# Designing a minibinder against molybdenum cofactor biosynthesis protein B

This site on molybdenum cofactor biosynthesis protein B posed a problem of mixed chemistry. A strand offered backbone hydrogen bonds and hydrophobic side chains, while the helices and loops around it carried both glutamates and arginines. An 82-residue minibinder had to cover the greasy patches while accommodating charges of both signs.

Target sequence: MAKGQNHHEKQVERVGCWVITVSDTRTPETDESGRSIQEGLEAHGHRVLLYRIIKDEPSQIRRLLEEARGDERVQAVILTGGTGISSRDTTYEVVHEFIDKELPGFGELFRWLSFQEVGPRAILSRATAGAMGGKLLFSLPGSSRAVTMALKELILPLLGHAVYELGKC

Starting binder: MEILAEYRVIYDGDEYYARYYEYEGRYYLELREGDPDDEDDDDEPINYYIYKNNATEEEILDNLKDVFGTPPESFEKIYELR

Here is the predicted structure of the unmutated complex.
Amino acid sequence: MAKGQNHHEKQVERVGCWVITVSDTRTPETDESGRSIQEGLEAHGHRVLLYRIIKDEPSQIRRLLEEARGDERVQAVILTGGTGISSRDTTYEVVHEFIDKELPGFGELFRWLSFQEVGPRAILSRATAGAMGGKLLFSLPGSSRAVTMALKELILPLLGHAVYELGKC
Amino acid sequence: MEILAEYRVIYDGDEYYARYYEYEGRYYLELREGDPDDEDDDDEPINYYIYKNNATEEEILDNLKDVFGTPPESFEKIYELR
């Protein structure tokens, strides 16, 4: 028996997820990042309950997060886009309005992994994760490479266990 | 983009339209409020779904159930490519 496999026996096997792409310009046909998230989640046995593309506008992001927070079927929300430092990048600020328990280790590991690929430019990425009313909330950069890295290395290995931990009494 | 089918969907008394189409070897379901043929209707799509292969109607209906949380009251095909 391989070491560490029993560490992760307690997990939610099928997580109900929303996938939200924040972009002024993308369509489902051009949204490589949104497709990668959906495919990765489904390949790991999770459910994509909703996939939506919205503008990088605080009111649209806030409205959708309010809907997700009130939906008992939703256990995780994954956003991609709007995490830079430009005036158009508002997702980080809105996401932090909804996080009641931040997972700072997510952002730390994300930027460490990103640093291996892009060097100091990783500092400009404000990827983050946390709990939102018993649900997981992930905010990722919009690039397909960053999303694929975060999914493979961080989100998919952790998701079922983290959701289990949030639901534990 | 090639439209393969369109559906009128009723949920909780509200009318929705689903457009099933193909683009560059992938298949997409676009769900929206308001009739897509109504030029005065400014409703944006409320959901998408992406399929690797041509989806069956059962698969499309299952995804609509995921969006709404329950089966729709009505699921009517209003267009189909011959």
């Amino acid at each position: 028996m391989a070491k560490g496999q029993n560490h992760h026996e307690k997990q939610v096997e099928r997580v109900g997820c929303w996938v939200i792409t924040v972009s002024d310009t993308r369509t489902p046909e051009t949204d490589e990042s949104g497709r990668s998230i959906q495919e990765g989640l489904e390949a790991h046995g999770h459910r994509v309950l909703l996939y939506r593309i919205i503008k990088d506008e605080p009111s649209q992001i806030r409205r959708l997060l309010e809907e997700a927070r009130g939906d008992e079927r939703v256990q995780a929300v994954i956003l991609t886009g709007g995490t830079g430092i430009s005036s158009r990048d508002t997702t980080y600020e809105v996401v932090h309005e909804f996080i009641d328990k931040e997972l700072p280790g997510f952002g730390e590991l994300f930027r460490w992994l990103s640093f291996q690929e892009v060097g100091p430019r990783a500092i400009l990425s404000r990827a983050t994760a946390g709990a939102m009313g018993g649900k997981l909330l992930f905010s990722l950069p919009g690039s397909s490479r960053a999303v694929t890295m975060a999914l493979k290395e961080l989100i998919l290995p952790l998701l079922g266990h983290a959701v289990y931990e949030l639901g534990k009494c | 983009m090639e439209i393969l089918a369109e559906y009128r969907v009723i949920y909780d008394g509200d009318e929705y339209y689903a457009r099933y189409y193909e683009y560059e070897g992938r298949y997409y379901l676009e769900l929206r409020e308001g009739d897509p043929d109504d030029e005065d209707d400014d409703d944006e799509p409320i959901n998408y779904y992406i399929y690797k292969n041509n989806a069956t109607e059962e698969e499309i209906l299952d995804n609509l159930k995921d969006v709404f949380g329950t089966p729709p009251e009505s699921f009517e095909k209003i267009y189909e490519l011959r």

All structures and outcomes here were computed, and none was checked by experiment.

At the start, the binder's fourth strand lay along the target's Leu50 to Ile53. Its second and third strands faced the target's Pro28, Glu29 and Arg35, and its helix reached the target's Arg47, Leu49 and Arg73. Each round made substitutions in the baseline, the best design up to that point.

## Round 1: I46V, Y48L and D66L

With I46V, Y48L and D66L together, the binder ranked far lower than the start. Its Ile46 had made a backbone hydrogen bond to the target's Arg52, its Tyr48 had rested against the target's Pro28, Tyr51 and Ile53, and its Asp66 had formed a salt bridge with the target's Arg47. The variant had no reliable placement, and no single substitution could be blamed.

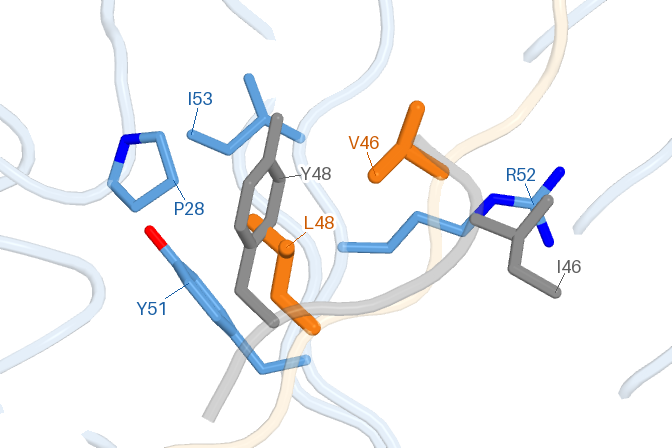
Y48L and I46V near the target's Pro28, Tyr51, Arg52 and Ile53, with old side chains gray, new ones orange and target residues blue. Only one of the repeated predictions is pictured each time, with dashes for its possible hydrogen bonds; a bond that most other predictions lack is treated as absent in the text.

## Round 2: Y48L

Y48L alone was expected to give a weaker binder. Besides its side-chain contacts, the binder's Tyr48 had paired backbone to backbone with the target's Tyr51. With leucine, the complex could not be modelled confidently. Perhaps this particular interface had too little support elsewhere to absorb the loss of the ring.

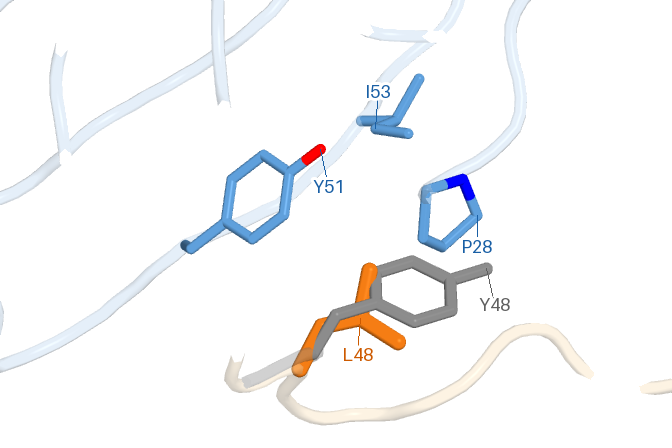
Y48L beside the target's Pro28, Tyr51 and Ile53.

## Round 3: Y28W, I46L and F68L

The combination of Y28W, I46L and F68L ranked far lower. The binder's Tyr28 had lain against the target's Pro28 and Glu29, its Ile46 had sat by the target's Arg52, and its Phe68 had grazed the target's Arg73. No dependable pose emerged. The bulkier tryptophan may have fitted poorly, but either leucine could also have contributed.

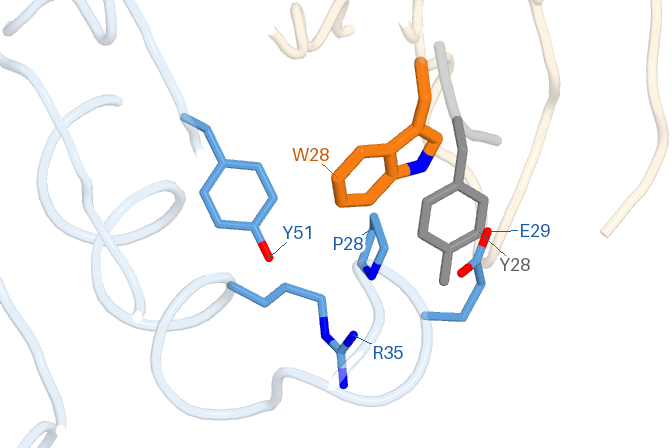
Y28W with the target's Pro28, Glu29, Arg35 and Tyr51.

## Round 4: I50V

I50V ranked lower, leaving the starting design as the baseline. On the fourth strand, the binder's Ile50 had nestled against the target's Arg35 and Tyr51. Valine is only one carbon smaller, yet the binder's position became uncertain, again suggesting a starting interface with little margin.

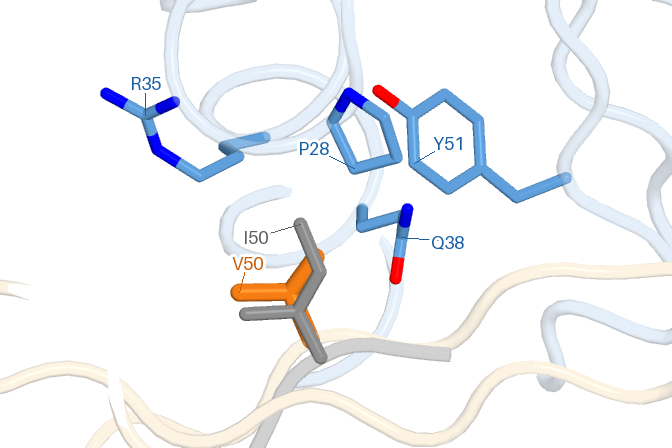
I50V among the target's Pro28, Arg35, Gln38 and Tyr51.

## Round 5: Y49K

Y49K was expected to make a much stronger binder and became the baseline. The binder's Tyr49 had only brushed the target's Val48, whereas Lys49 formed a salt bridge with the target's Glu42. Lysine's long, flexible chain can carry a positive charge from a strand to a neighbouring helix. That charge pair probably turned an underused position into an anchor.

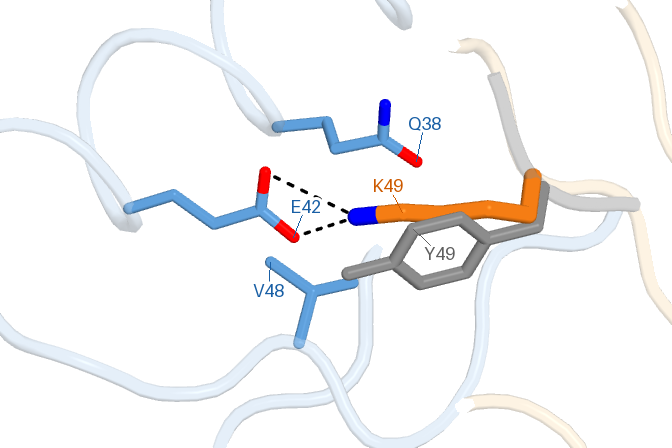
Y49K near the target's Gln38, Glu42 and Val48.

## Round 6: Y21N

After Y21N, the design ranked far below the baseline. On the second strand, the binder's Tyr21 had both leaned against the target's Glu29 and hydrogen-bonded to it. The variant could not be placed reliably. Asparagine can also donate hydrogen bonds, but it probably lacked the reach and broad surface to do tyrosine's two jobs.

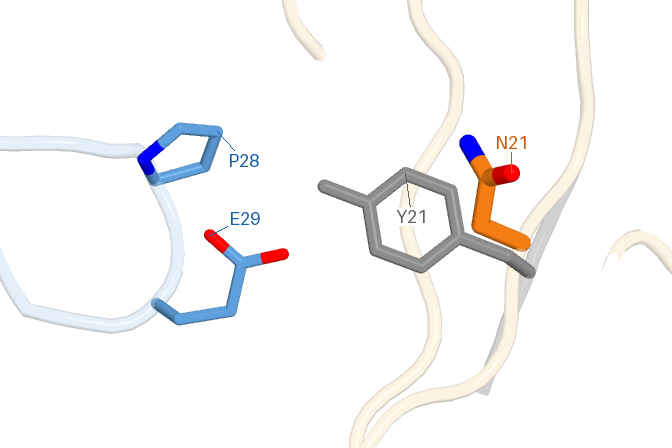
Y21N beside the target's Pro28 and Glu29.

## Round 7: D62E

D62E left the ranking essentially unchanged and was not kept. In the binder's helix, Asp62 had made only glancing contact with the target's Arg47, and Glu62 did the same. Lengthening the acid produced no salt bridge, despite the opposite charge nearby.

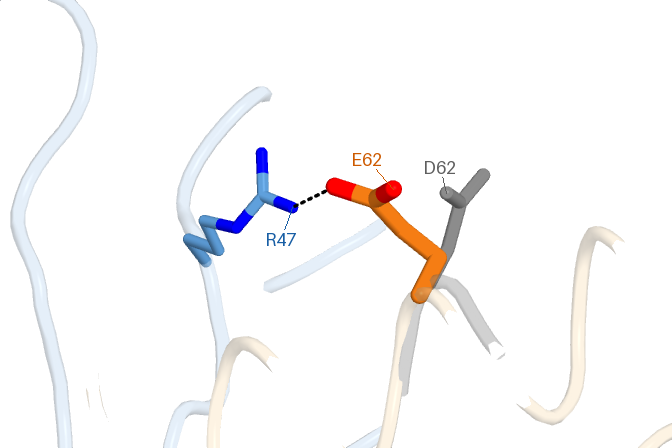
D62E near the target's Arg47.

## Round 8: I46V

On its own, I46V ranked about level with the baseline and was set aside. The binder's Ile46 had rested on the target's Arg52, while Val46 only skimmed that residue and the target's Leu50. A backbone hydrogen bond from the binder's Ile50 to the target's Gln38 also disappeared. Neither contact appeared essential in this background.

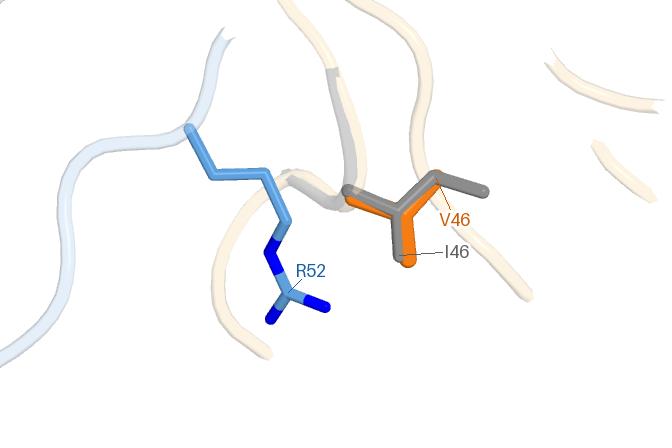
I46V next to the target's Arg52.

## Round 9: R26Q, K49V and K52H

A much weaker binder was predicted for R26Q, K49V and K52H combined. The binder's Arg26 had lain against the target's Arg35 despite their like charges, its Lys49 had paired with the target's Glu42, and its loop residue Lys52 had contacted the target's Glu39. No trustworthy pose remained. Given round 5, removing the salt bridge was a likely cause, although the three effects could not be separated.

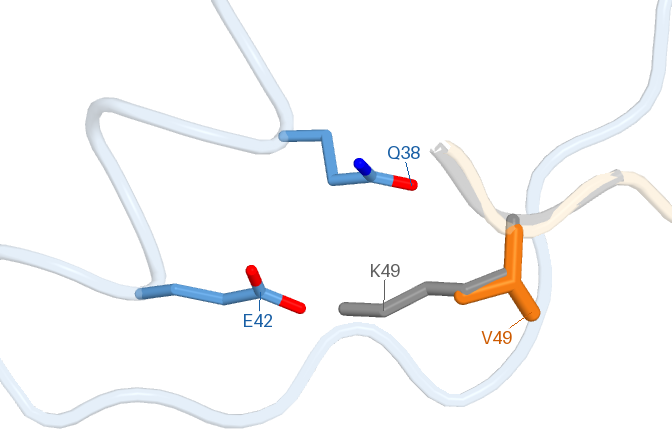
K49V near the target's Gln38 and Glu42, with the variant laid onto the earlier design's pose.

## Round 10: I50V

Made in the Lys49 baseline, I50V ranked about the same and was not adopted. Like isoleucine, the binder's Val50 sat against the target's Arg35 and Tyr51 and made a backbone hydrogen bond to the target's Gln38. The contrast with round 4 suggested that the neighbouring salt bridge had made the interface more tolerant of a smaller side chain.

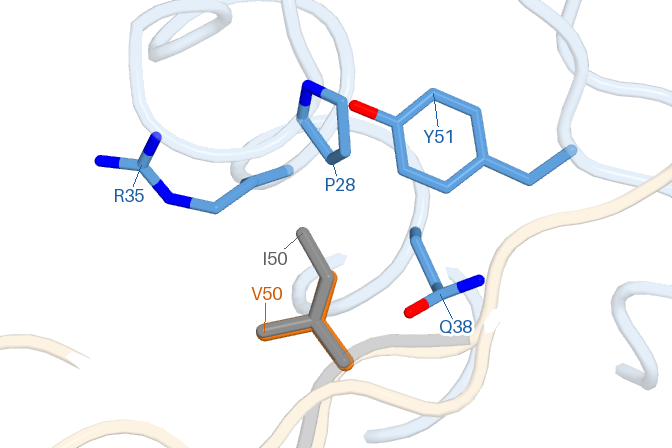
I50V with the target's Pro28, Arg35, Gln38 and Tyr51.

## Round 11: N63F, K65T and D66L

Three helix substitutions, N63F, K65T and D66L, ranked higher together and were all carried forward. The binder's Leu66 gave up the salt bridge that aspartate had made with the target's Arg47 and instead lay against that residue. It kept the contact with the target's Leu49 and the backbone hydrogen bond to the target's Arg73. Arginine has a hydrocarbon stem, so a nonpolar neighbour can suit it.

The binder's Phe63 lightly touched the target's Val48, where asparagine had made no lasting contact, and its Thr65 lost lysine's faint contact with the target's Arg73. Elsewhere, the binder's Asn47 gained a hydrogen bond to the backbone of the target's Leu49, while its Tyr48 lost contact with the target's Ile53. Better nonpolar coverage may have helped, but the credit belonged to the set.

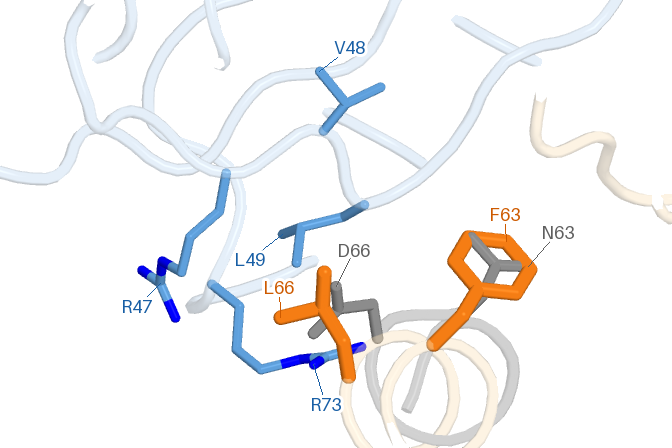
D66L and N63F beside the target's Arg47, Val48, Leu49 and Arg73.

## Round 12: I50V

With the altered helix in place, I50V made no appreciable difference to the ranking, and isoleucine stayed. The binder's Val50 kept the contacts with the target's Arg35 and Tyr51 and added the backbone hydrogen bond to the target's Gln38, which this baseline lacked. As in round 8, that bond seemed to matter little.

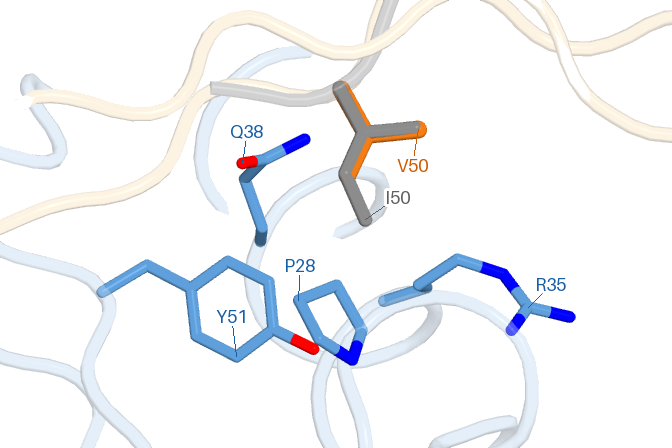
I50V amid the target's Pro28, Arg35, Gln38 and Tyr51.

## Round 13: Y48L

In this background, Y48L was expected to yield a stronger binder, and it joined the baseline. The binder's Leu48 preserved the backbone pairing with the target's Tyr51 and the side-chain contacts with the target's Pro28 and Tyr51. It also reached the target's Ile53, which tyrosine no longer did. The binder's Glu30 came close to the like-charged Glu29 of the target, a possible cost.

The same substitution had ranked lower in round 2. Leucine may have fitted this hydrophobic patch well only once other interactions held the binder in place.

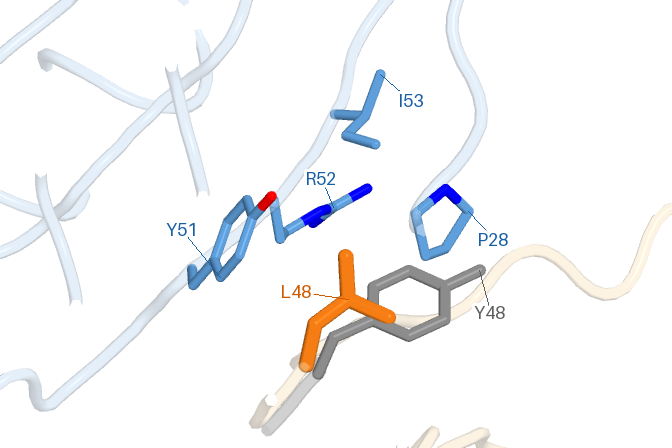
Y48L with the target's Pro28, Tyr51, Arg52 and Ile53.

## Round 14: N47L, K52F and L66I

The design carrying N47L, K52F and L66I ranked far lower. The binder's Asn47 had hydrogen-bonded to the backbone of the target's Leu49 and Tyr51, which a leucine side chain cannot do. The binder's Lys52 had just reached the target's Glu39, and its Leu66 had covered the target's Arg47 and Leu49. With no reliable pose, the lost hydrogen bonds were only one plausible cause, since isoleucine also suits a helix less well than leucine.

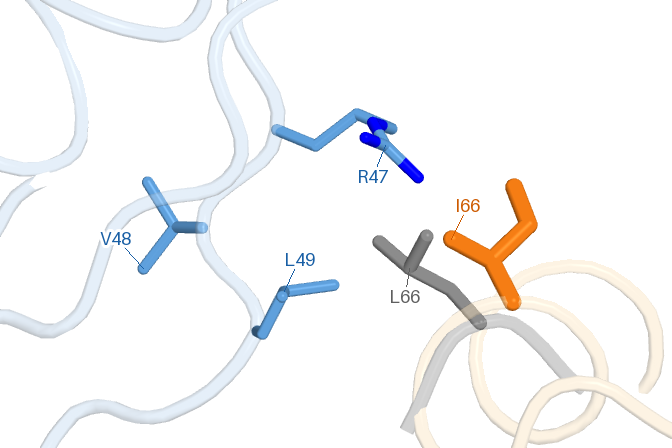
L66I near the target's Arg47, Val48 and Leu49, with the variant laid onto the earlier design's pose.

## Round 15: L66K

L66K was expected to bind much more weakly. The binder's Leu66 had sat against the target's Arg47 and Leu49, with its backbone bonded to the target's Arg73, and the lysine variant could not be positioned confidently. Both aspartate and leucine had been accommodated here, so a positive charge among the target's arginines was the likely problem.

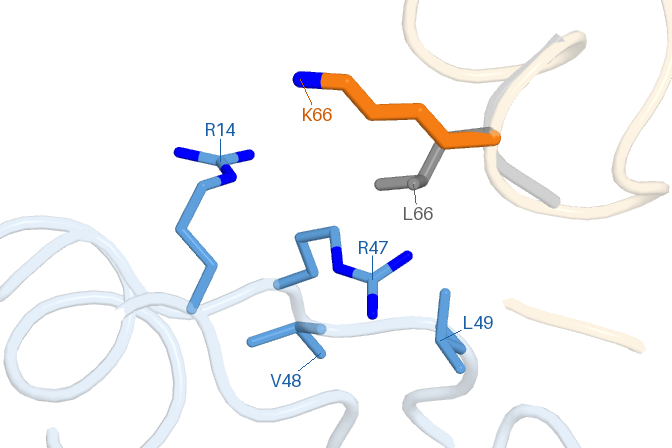
L66K near the target's Arg14, Arg47, Val48 and Leu49, with the variant laid onto the earlier design's pose.

## What this target wants from a binder

The best design came from round 13 and carried Y48L, Y49K, N63F, K65T and D66L. It ranked far higher than the start, with a confidently predicted interface.

Final binder: MEILAEYRVIYDGDEYYARYYEYEGRYYLELREGDPDDEDDDDEPINLKIYKNNATEEEILDFLTLVFGTPPESFEKIYELR

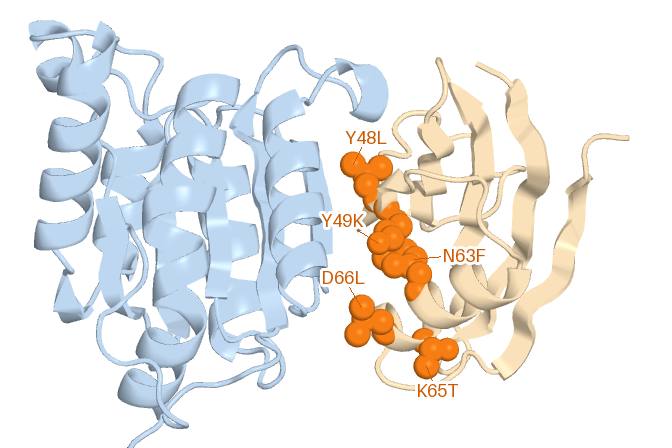
The whole final complex, with the target pale blue, the binder pale orange and side chains that differ from the start as orange spheres.

The predictions favored a binder strand paired with the target's Tyr51, with lysine at binder position 49 reaching the target's Glu42. With that salt bridge and the altered helix present, they preferred leucine at binder position 48, against the target's Pro28, Tyr51 and Ile53. Isoleucine and valine served about equally at binder positions 46 and 50 in the Lys49 background.

Around that strand, the predictions favored keeping the binder's Tyr21 against the target's Glu29. The best design also had the binder's Tyr28 over the target's Pro28, its Asn47 bonded to the target's backbone, and its Leu66 against the target's Arg47 and Leu49, although these were never shown individually to be the best choices.

The clearest things to avoid, according to the predictions, were shortening binder position 21 to asparagine and placing a positive charge at binder position 66, beside the target's arginines.